The target is a SWIM-type domain-containing protein from Mytilus, a genus of mussels. Its binding site is a patch of strands and connecting loops, approached here by a helical minibinder of 77 residues.

Target sequence: MNSKKIVRLKNMGGQREDKSKLTAENMLKAGLDQTVQWTSSTECTVPIQTAFGTIYNVDIVNVVCNCPAATTRGMCKHVHLAELIASKRNIDLTVERRSEAMDVFNAEQYFYDRDNNQVEVLSRLGNVSVVNLTSFKCTCFANSHGIHCVCVMVAKMVVPSPDLN

Starting binder: MANLSKRTQLRFIGILQGAKMNMSEEEIAHFEEVKNDKGISKEEFKKELRKLFEFIPEEEKKRFKKYVDEIMEELNN

Modelled complex:
């Protein structure tokens, strides 16, 4: 059994993410992962516990959930839960993001705005994100959480570099 | 959409992807034709855009309204 490195840091900007992640771990321990229905290797629905069976749609590649908690930051306990399940299934999210990026690039679902030195990228969920070609930062939720996002991968395909540094 | 900017094309496709859950196969095919219509007038495209937006789920309309507004701004210039 691998020893876990537990870092107990109070981070004023990350306190909600720590609670969401802990909640998702507890949901997994409680067996609530069995209610998750997968529509692809990286997209699923997560039911909430109400009389009417409200469900939330989750995309772990792009860090998207349509629950109220995810509206401003994309990340929530449902995304964390889905990521934990995907990890148990040995789904390699880097490979999945690269595959999505190839699909977006081949479908030409981008716009290279040379005047502003940026690339606009259309996600499979209909969001248009902006990749700055100086910083290679993106406006999407995945990138805001430090992920090497599909959008940046697409932008690097659009602006080729013959000398890969 | 051949006479429209790539930016407008991307936003229209984005709205179509967001609307698909509420559309029949025939309705999807219709808006795919609108997407590919090289000769569509600005006024006819605005009309089709308004129709398409009505298929967006209510809880998503605020998010996609930004794209509609950006498209309309370009079409009105």
């Amino acid at each position: 059994m691998n020893s876990k490195k537990i870092v107990r840091l109070k981070n004023m900007g990350g306190q909600r993410e720590d609670k969401s992640k802990l909640t998702a771990e507890n949901m997994l321990k409680a067996g609530l992962d069995q209610t998750v229905q997968w529509t692809s290797s990286t997209e699923c629905t997560v039911p909430i516990q109400t009389a009417f069976g409200t469900i939330y749609n989750v995309d772990i590649v792009n860090v998207v959930c349509n629950c109220p908690a995810a509206t401003t930051r994309g990340m929530c306990k449902h995304v964390h839960l889905a990521e934990l399940i995907a990890s148990k299934r040995n789904i390699d999210l880097t490979v999945e993001r690269r595959s999505e990026a190839m699909d977006v690039f081949n479908a030409e679902q981008y716009f290279y705005d040379r005047d502003n030195n940026q690339v606009e990228v259309l996600s499979r969920l209909g969001n248009v994100s902006v990749v700055n070609l100086t910083s290679f930062k993106c406006t999407c939720f995945a990138n805001s959480h430090g992920i090497h996002c599909v959008c940046v991968m697409v932008a690097k395909m659009v602006v080729p570099s013959p000398d890969l540094n | 959409m051949a006479n429209l900017s790539k930016r407008t094309q991307l936003r229209f496709i984005g709205i179509l992807q967001g609307a698909k859950m509420n559309m029949s196969e025939e309705e999807i095919a219709h808006f795919e034709e609108v997407k590919n219509d090289k000769g569509i007038s600005k006024e006819e495209f605005k009309k089709e855009l308004r129709k398409l937006f009505e298929f967006i789920p209510e809880e998503e309309k605020k998010r996609f309204k930004k794209y509609v507004d950006e498209i309309m701004e370009e079409l009105n210039n």

At the outset, the binder's helix 1 lies across target residues E108 to F111, E120, L122, G126 and V128, while its helix 4 meets the target from G126 to V128. Every structure and binding outcome here is predicted, not measured. Each variant makes one substitution in the parent, meaning the best binder so far.

## Variant 1: L10F

If we introduce L10F, should we expect the binder to improve? No, expect a decline.

The binder's L10, in helix 1, nestles against target Q109, Y110, F111 and L122. Phenylalanine keeps these neighbours and also reaches target E120, V121 and V128, but binder K6 and Q17 lose their hydrogen bonds to the target backbone at E108 and G126. The larger ring may fit only at the expense of the rest of the helix.

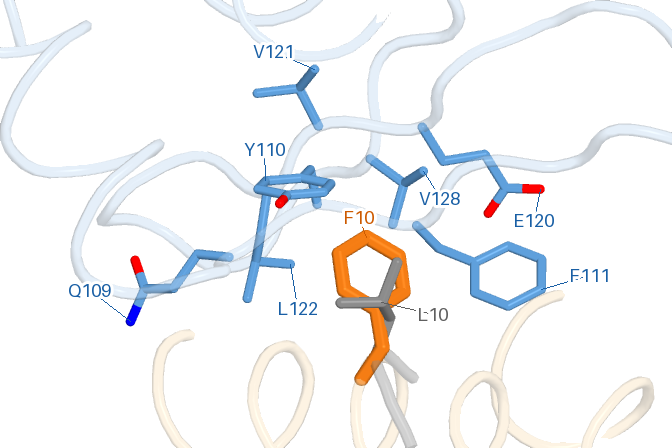
L10F is shown with the old side chain in gray, the new one in orange, and target residues including Q109, Y110, F111 and L122 in blue. Each close-up shows one of several predicted models, with close polar atoms joined by dashes; the text counts only contacts that most of the models share.

## Variant 2: R7F

Does predicted binding get worse or better with R7F? Worse, most likely.

In helix 1, binder R7 rests against target F111 and forms a salt bridge with target E120. Phenylalanine retains the F111 contact but has no charge to offer. Binder L10 now touches E120, while binder Q17 loses its hydrogen bond to target G126. An aromatic ring seems a poor trade for the charge pair.

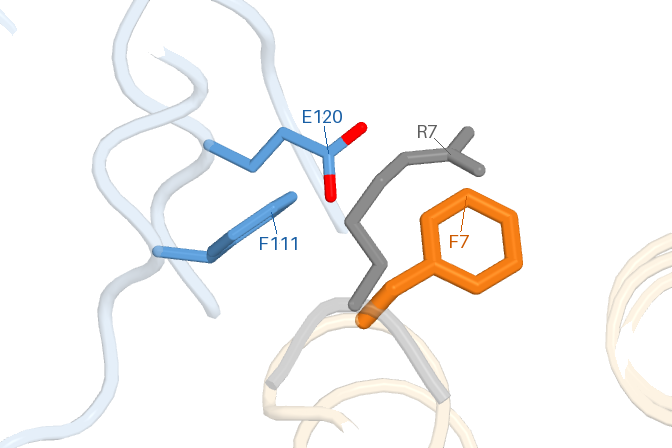
R7F is shown beside target F111 and E120.

## Variant 3: L10Y

Does L10Y represent an improvement in predicted binding? No, a large regression.

Leucine at this binder position touches target Q109, Y110, F111 and L122, but with tyrosine the binder cannot be placed reliably, so its new contacts are unknown. Plausibly, the bulk of a ring and the cost of burying a hydroxyl both count against it.

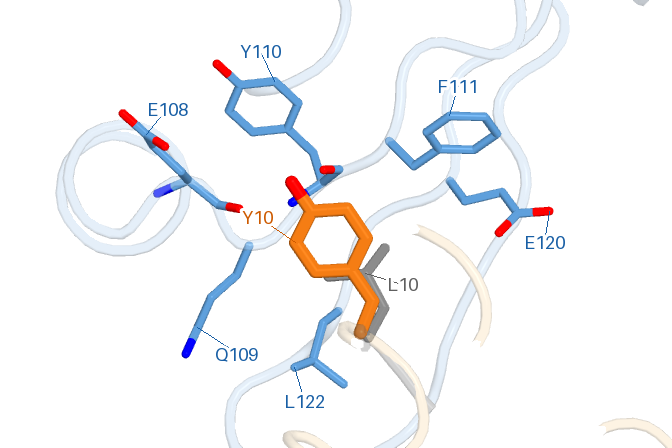
The L10Y variant is laid onto the parent's pose, near target E108 to F111, E120 and L122.

## Variant 4: F64R

Should we expect F64R to improve the binder? No, expect no meaningful change.

Binder F64, in helix 4, lies against target G126. Arginine instead donates hydrogen bonds to the target backbone at L125 and G126, while neighbouring binder R63 loses its bond to target N127. The gain and loss may offset each other, and the parent keeps F64.

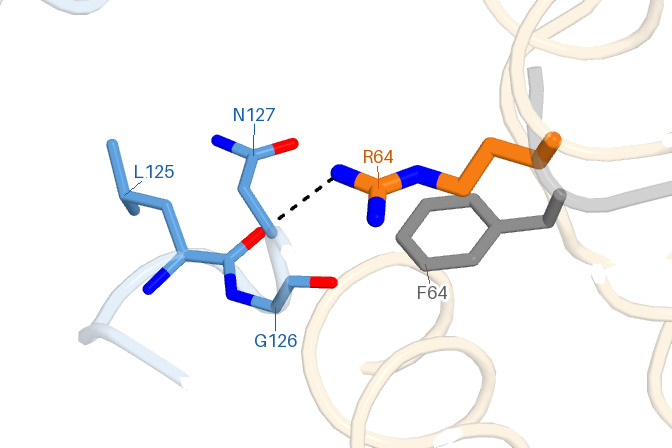
F64R appears with target L125, G126 and N127.

## Variant 5: R7M

Is binding predicted to get worse or better with R7M? Most likely worse.

Methionine is long and flexible enough to touch both of binder R7's partners, target F111 and E120. Being neutral, however, it cannot preserve the salt bridge. This suggests that reaching E120 is not enough without a positive charge.

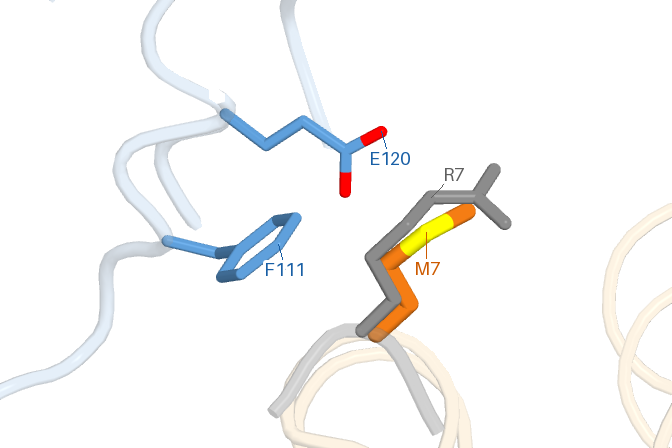
R7M is drawn next to target F111 and E120.

## Variant 6: R7V

Is R7V an improvement in modelled binding? No, it is a severe regression.

No dependable bound arrangement emerges, so contacts cannot explain the size of the drop. Valine lacks the charge and reach that binder R7 brings to target E120 and F111, and its branching near the backbone is generally less favorable in a helix. Any of these could contribute.

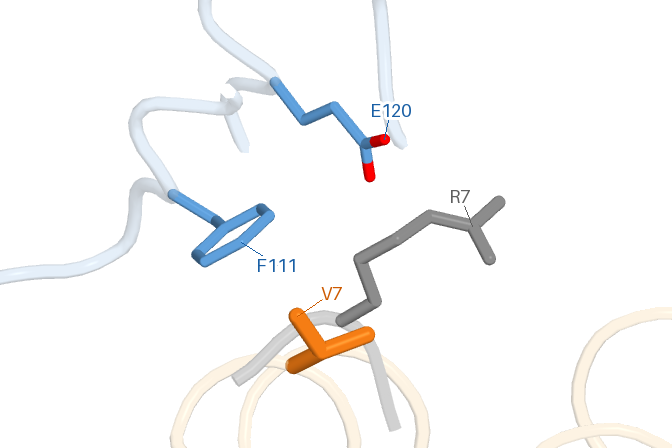
R7V is shown with target F111 and E120.

## Variant 7: L10N

If we make the L10N substitution, should the binder improve? No, a decline is expected.

Asparagine forms a hydrogen bond to the backbone of target Y110, but gives up leucine's snug fit against target Q109, Y110, F111 and L122. Since the two side chains are similar in size, the likely lesson is that this position needs nonpolar surface as well as modest bulk.

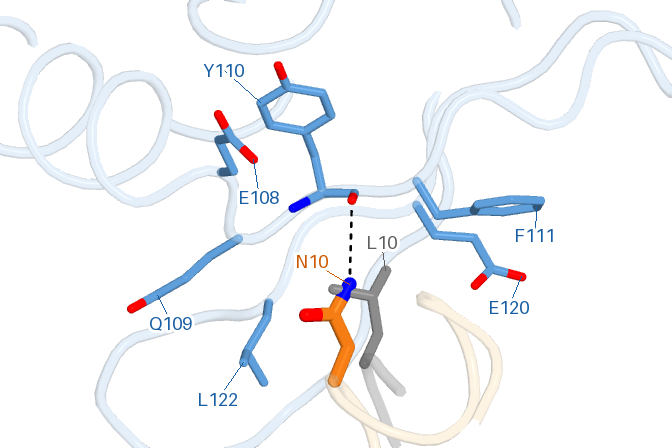
L10N appears among target E108 to F111, E120 and L122.

## Variant 8: G14H

Does computed binding get worse or better with G14H? Much worse, most likely.

Binder G14, in helix 1, only grazes target L122 and G126. Histidine settles against target V128, and the binder shifts. Its R11 gains a salt bridge to target D113, and its I13 and Q17 reach target V128 and N127, respectively. Meanwhile binder K6 leaves target F111, binder L10 leaves target Q109, and Q17 loses its bond to G126. Glycine's lack of a side chain probably lets the helix sit close.

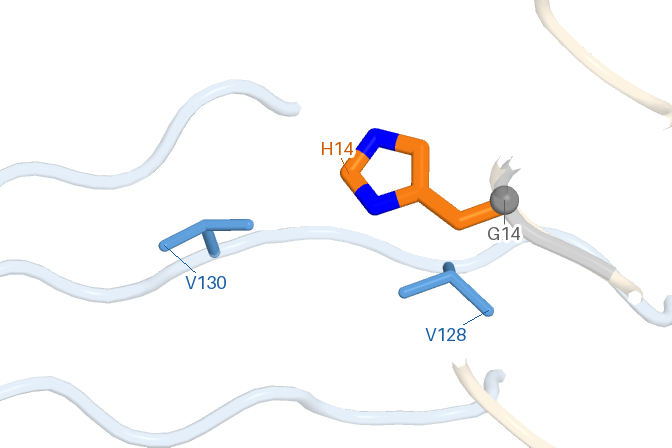
G14H is shown with the old binder laid onto the new pose, beside target V128 and V130.

## Variant 9: Q17K

Does Q17K represent an improvement in predicted binding? Yes, an improvement.

Binder Q17, in helix 1, hydrogen-bonds to the backbone of target G126. Lysine gives up that bond and lies along target L122, R124 and G126. No salt bridge appears, so the benefit may come from its long hydrocarbon stem covering more of this turn. Q17K is carried forward in the new parent.

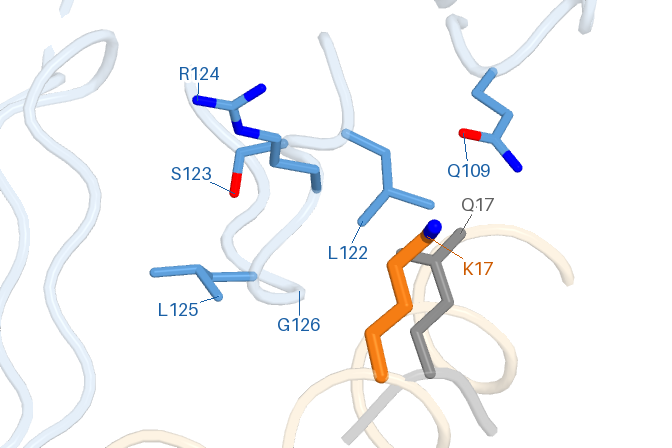
Q17K is drawn with target Q109 and L122 to G126.

## Variant 10: M21E

If we introduce M21E, should we expect a better binder? No, expect about the same.

Binder M21 sits in a loop and only brushes target N57, as does the glutamate that replaces it. A position this peripheral apparently gives the new charge little to act on. The parent retains M21.

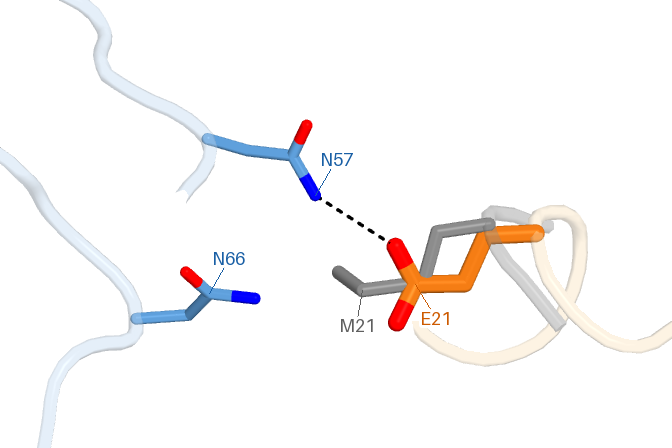
M21E is shown with target N57 and N66.

## Variant 11: S24T

Does S24T make predicted binding worse or better? Most likely neither.

Neither serine nor threonine makes a lasting contact with the target from this binder loop. The extra methyl group presumably lies too far from the interface to matter, and the substitution is not kept.

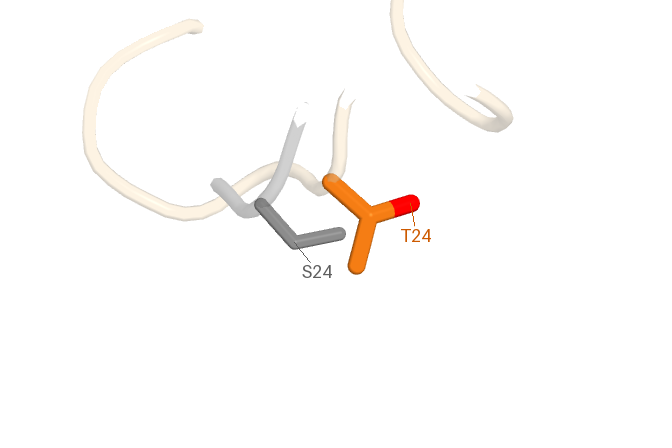
S24T is shown with no target residue near enough to draw.

## Variant 12: F64K

Is F64K an improvement in computed binding? Yes, it improves on the parent.

Lysine exchanges phenylalanine's contact with target G126 for a hydrogen bond to target N127. Elsewhere, binder E59 comes to rest against target N66, and binder R11 loses touch with target V128. A flexible hydrogen-bond donor may suit this polar edge. Charge alone is a doubtful explanation, since arginine bonds differently here and brings no gain, albeit in an earlier parent. F64K joins Q17K in the new parent.

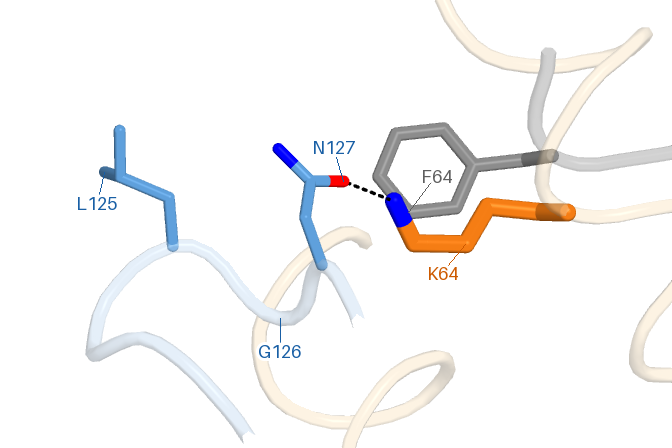
F64K appears beside target L125, G126 and N127.

## Variant 13: R7K

Should we expect the binder to improve with R7K? No, expect no meaningful change.

Like arginine in the current parent, lysine lies against target F111 and E120 and forms the salt bridge with E120. Set beside the declines with phenylalanine, methionine and valine, this points to a need for a long, positive side chain of either kind. R7 stays.

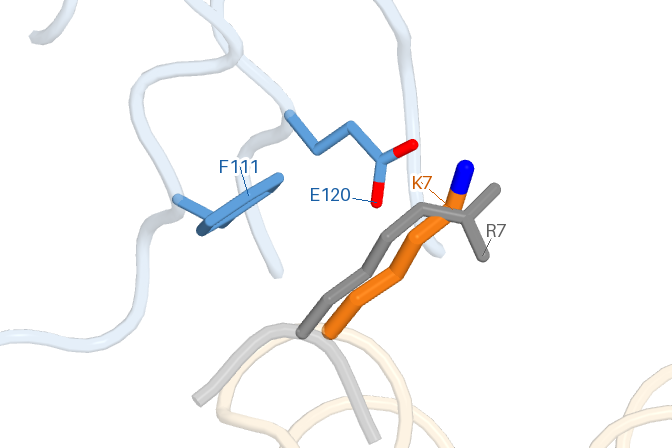
R7K is drawn with target F111 and E120.

## Variant 14: R11E

Does modelled binding get worse or better with R11E? Worse, most likely.

Binder R11, one helical turn from R7, also forms a salt bridge with target E120. Glutamate loses that pairing and finds no stable partner on the target. Repulsion between the two acidic side chains may add to the cost.

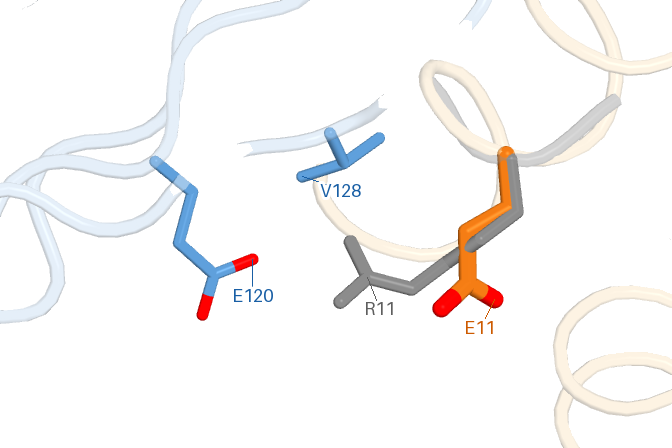
R11E is shown near target E120 and V128.

## Variant 15: G14V

Does G14V represent an improvement in predicted binding? No, a large regression.

Valine presses against target L122 and G126, which glycine only skims. In exchange, binder L10 and K17 both lose contact with L122, and binder R7 no longer lies snugly against target E120. As with histidine, the added bulk seems to keep helix 1 from seating closely.

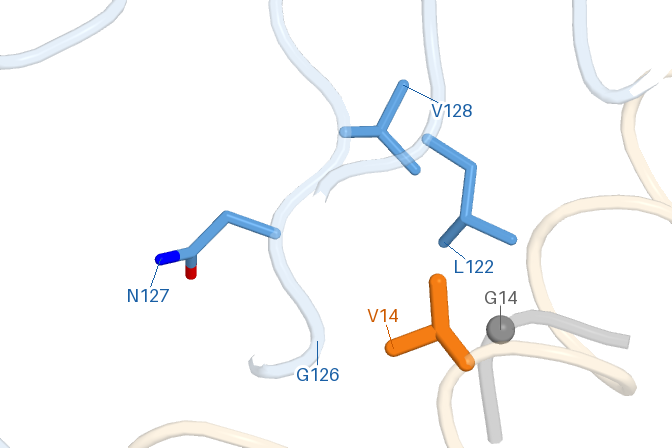
G14V appears with target L122, G126, N127 and V128.

## Variant 16: Y67Q

If we introduce Y67Q, should we expect an improvement? No, expect a decline.

Binder Y67, in helix 4, leans on target V128 and hydrogen-bonds to its backbone. Glutamine does both and adds a bond to the backbone of target G126, while binder R11 regains contact with V128. However, binder K17 comes away from target L122 and R124. That loss, perhaps with the loss of the broad aromatic surface, may outweigh the added bond.

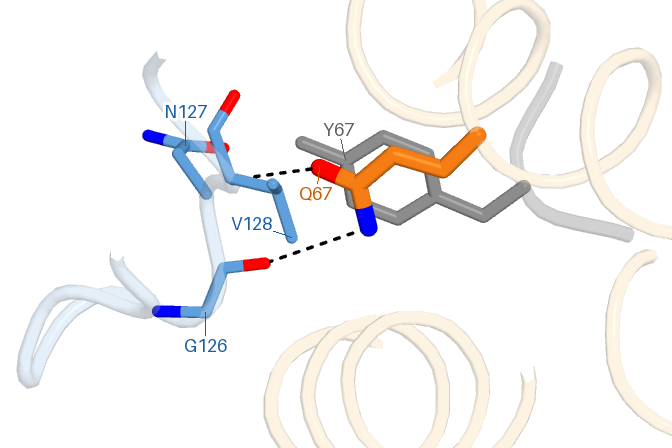
Y67Q is drawn beside target G126, N127 and V128.

## Variant 17: K17R

Is binding predicted to get worse or better with K17R? Most likely neither.

Arginine preserves lysine's contacts with target L122, R124 and G126, and adds hydrogen bonds to target Q109 and the backbone of target S123. Binder R11 also touches target V128 again. The contacts do not explain why these additions bring no gain. The parent keeps K17.

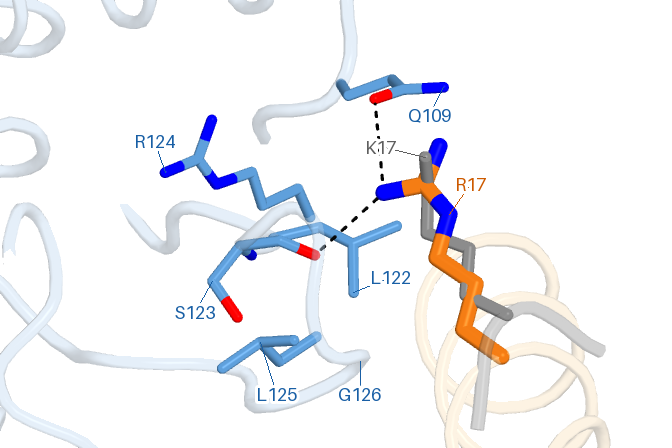
K17R is shown with target Q109 and L122 to G126.

## The resulting binder

The best design carries Q17K and F64K, and is predicted to bind far better than the starting binder, with a confidently modelled interface.

Final binder: MANLSKRTQLRFIGILKGAKMNMSEEEIAHFEEVKNDKGISKEEFKKELRKLFEFIPEEEKKRKKKYVDEIMEELNN

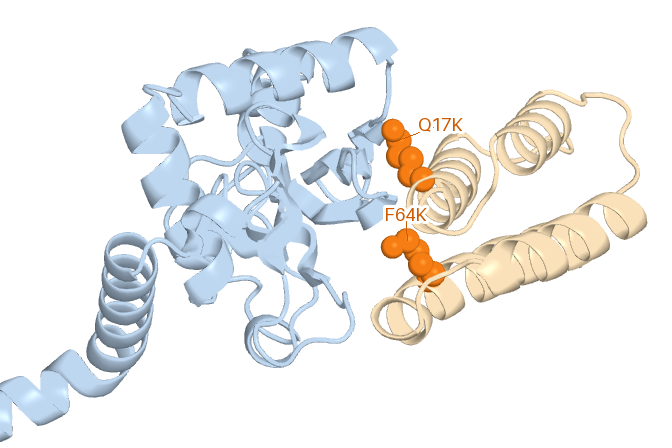
The whole final complex is shown with the target in pale blue, the binder in pale orange, and the Q17K and F64K side chains as orange spheres.

## What this target wants

The predictions favor a closely seated helix 1, with positive side chains facing target E120: arginine or lysine at binder position 7, and arginine at 11. They favor leucine at binder position 10, against target Q109 to F111 and L122, and glycine at 14, where room appears scarce. At binder position 17, lysine or arginine suits the target's turn from L122 to G126.

On the binder's helix 4, the preferred residues are lysine at 64, bonding to target N127, and tyrosine at 67, against target V128. Binder K6, I13, E59 and R63 also make contacts, though no substitution tests them, and the changes tried at loop positions 21 and 24 matter little.

The predictions argue against a neutral residue at binder position 7, an acidic one at 11, an aromatic or polar one at 10, added bulk at 14, and glutamine at 67. They also caution against choosing a side chain for its extra contacts when it disturbs those of its neighbours.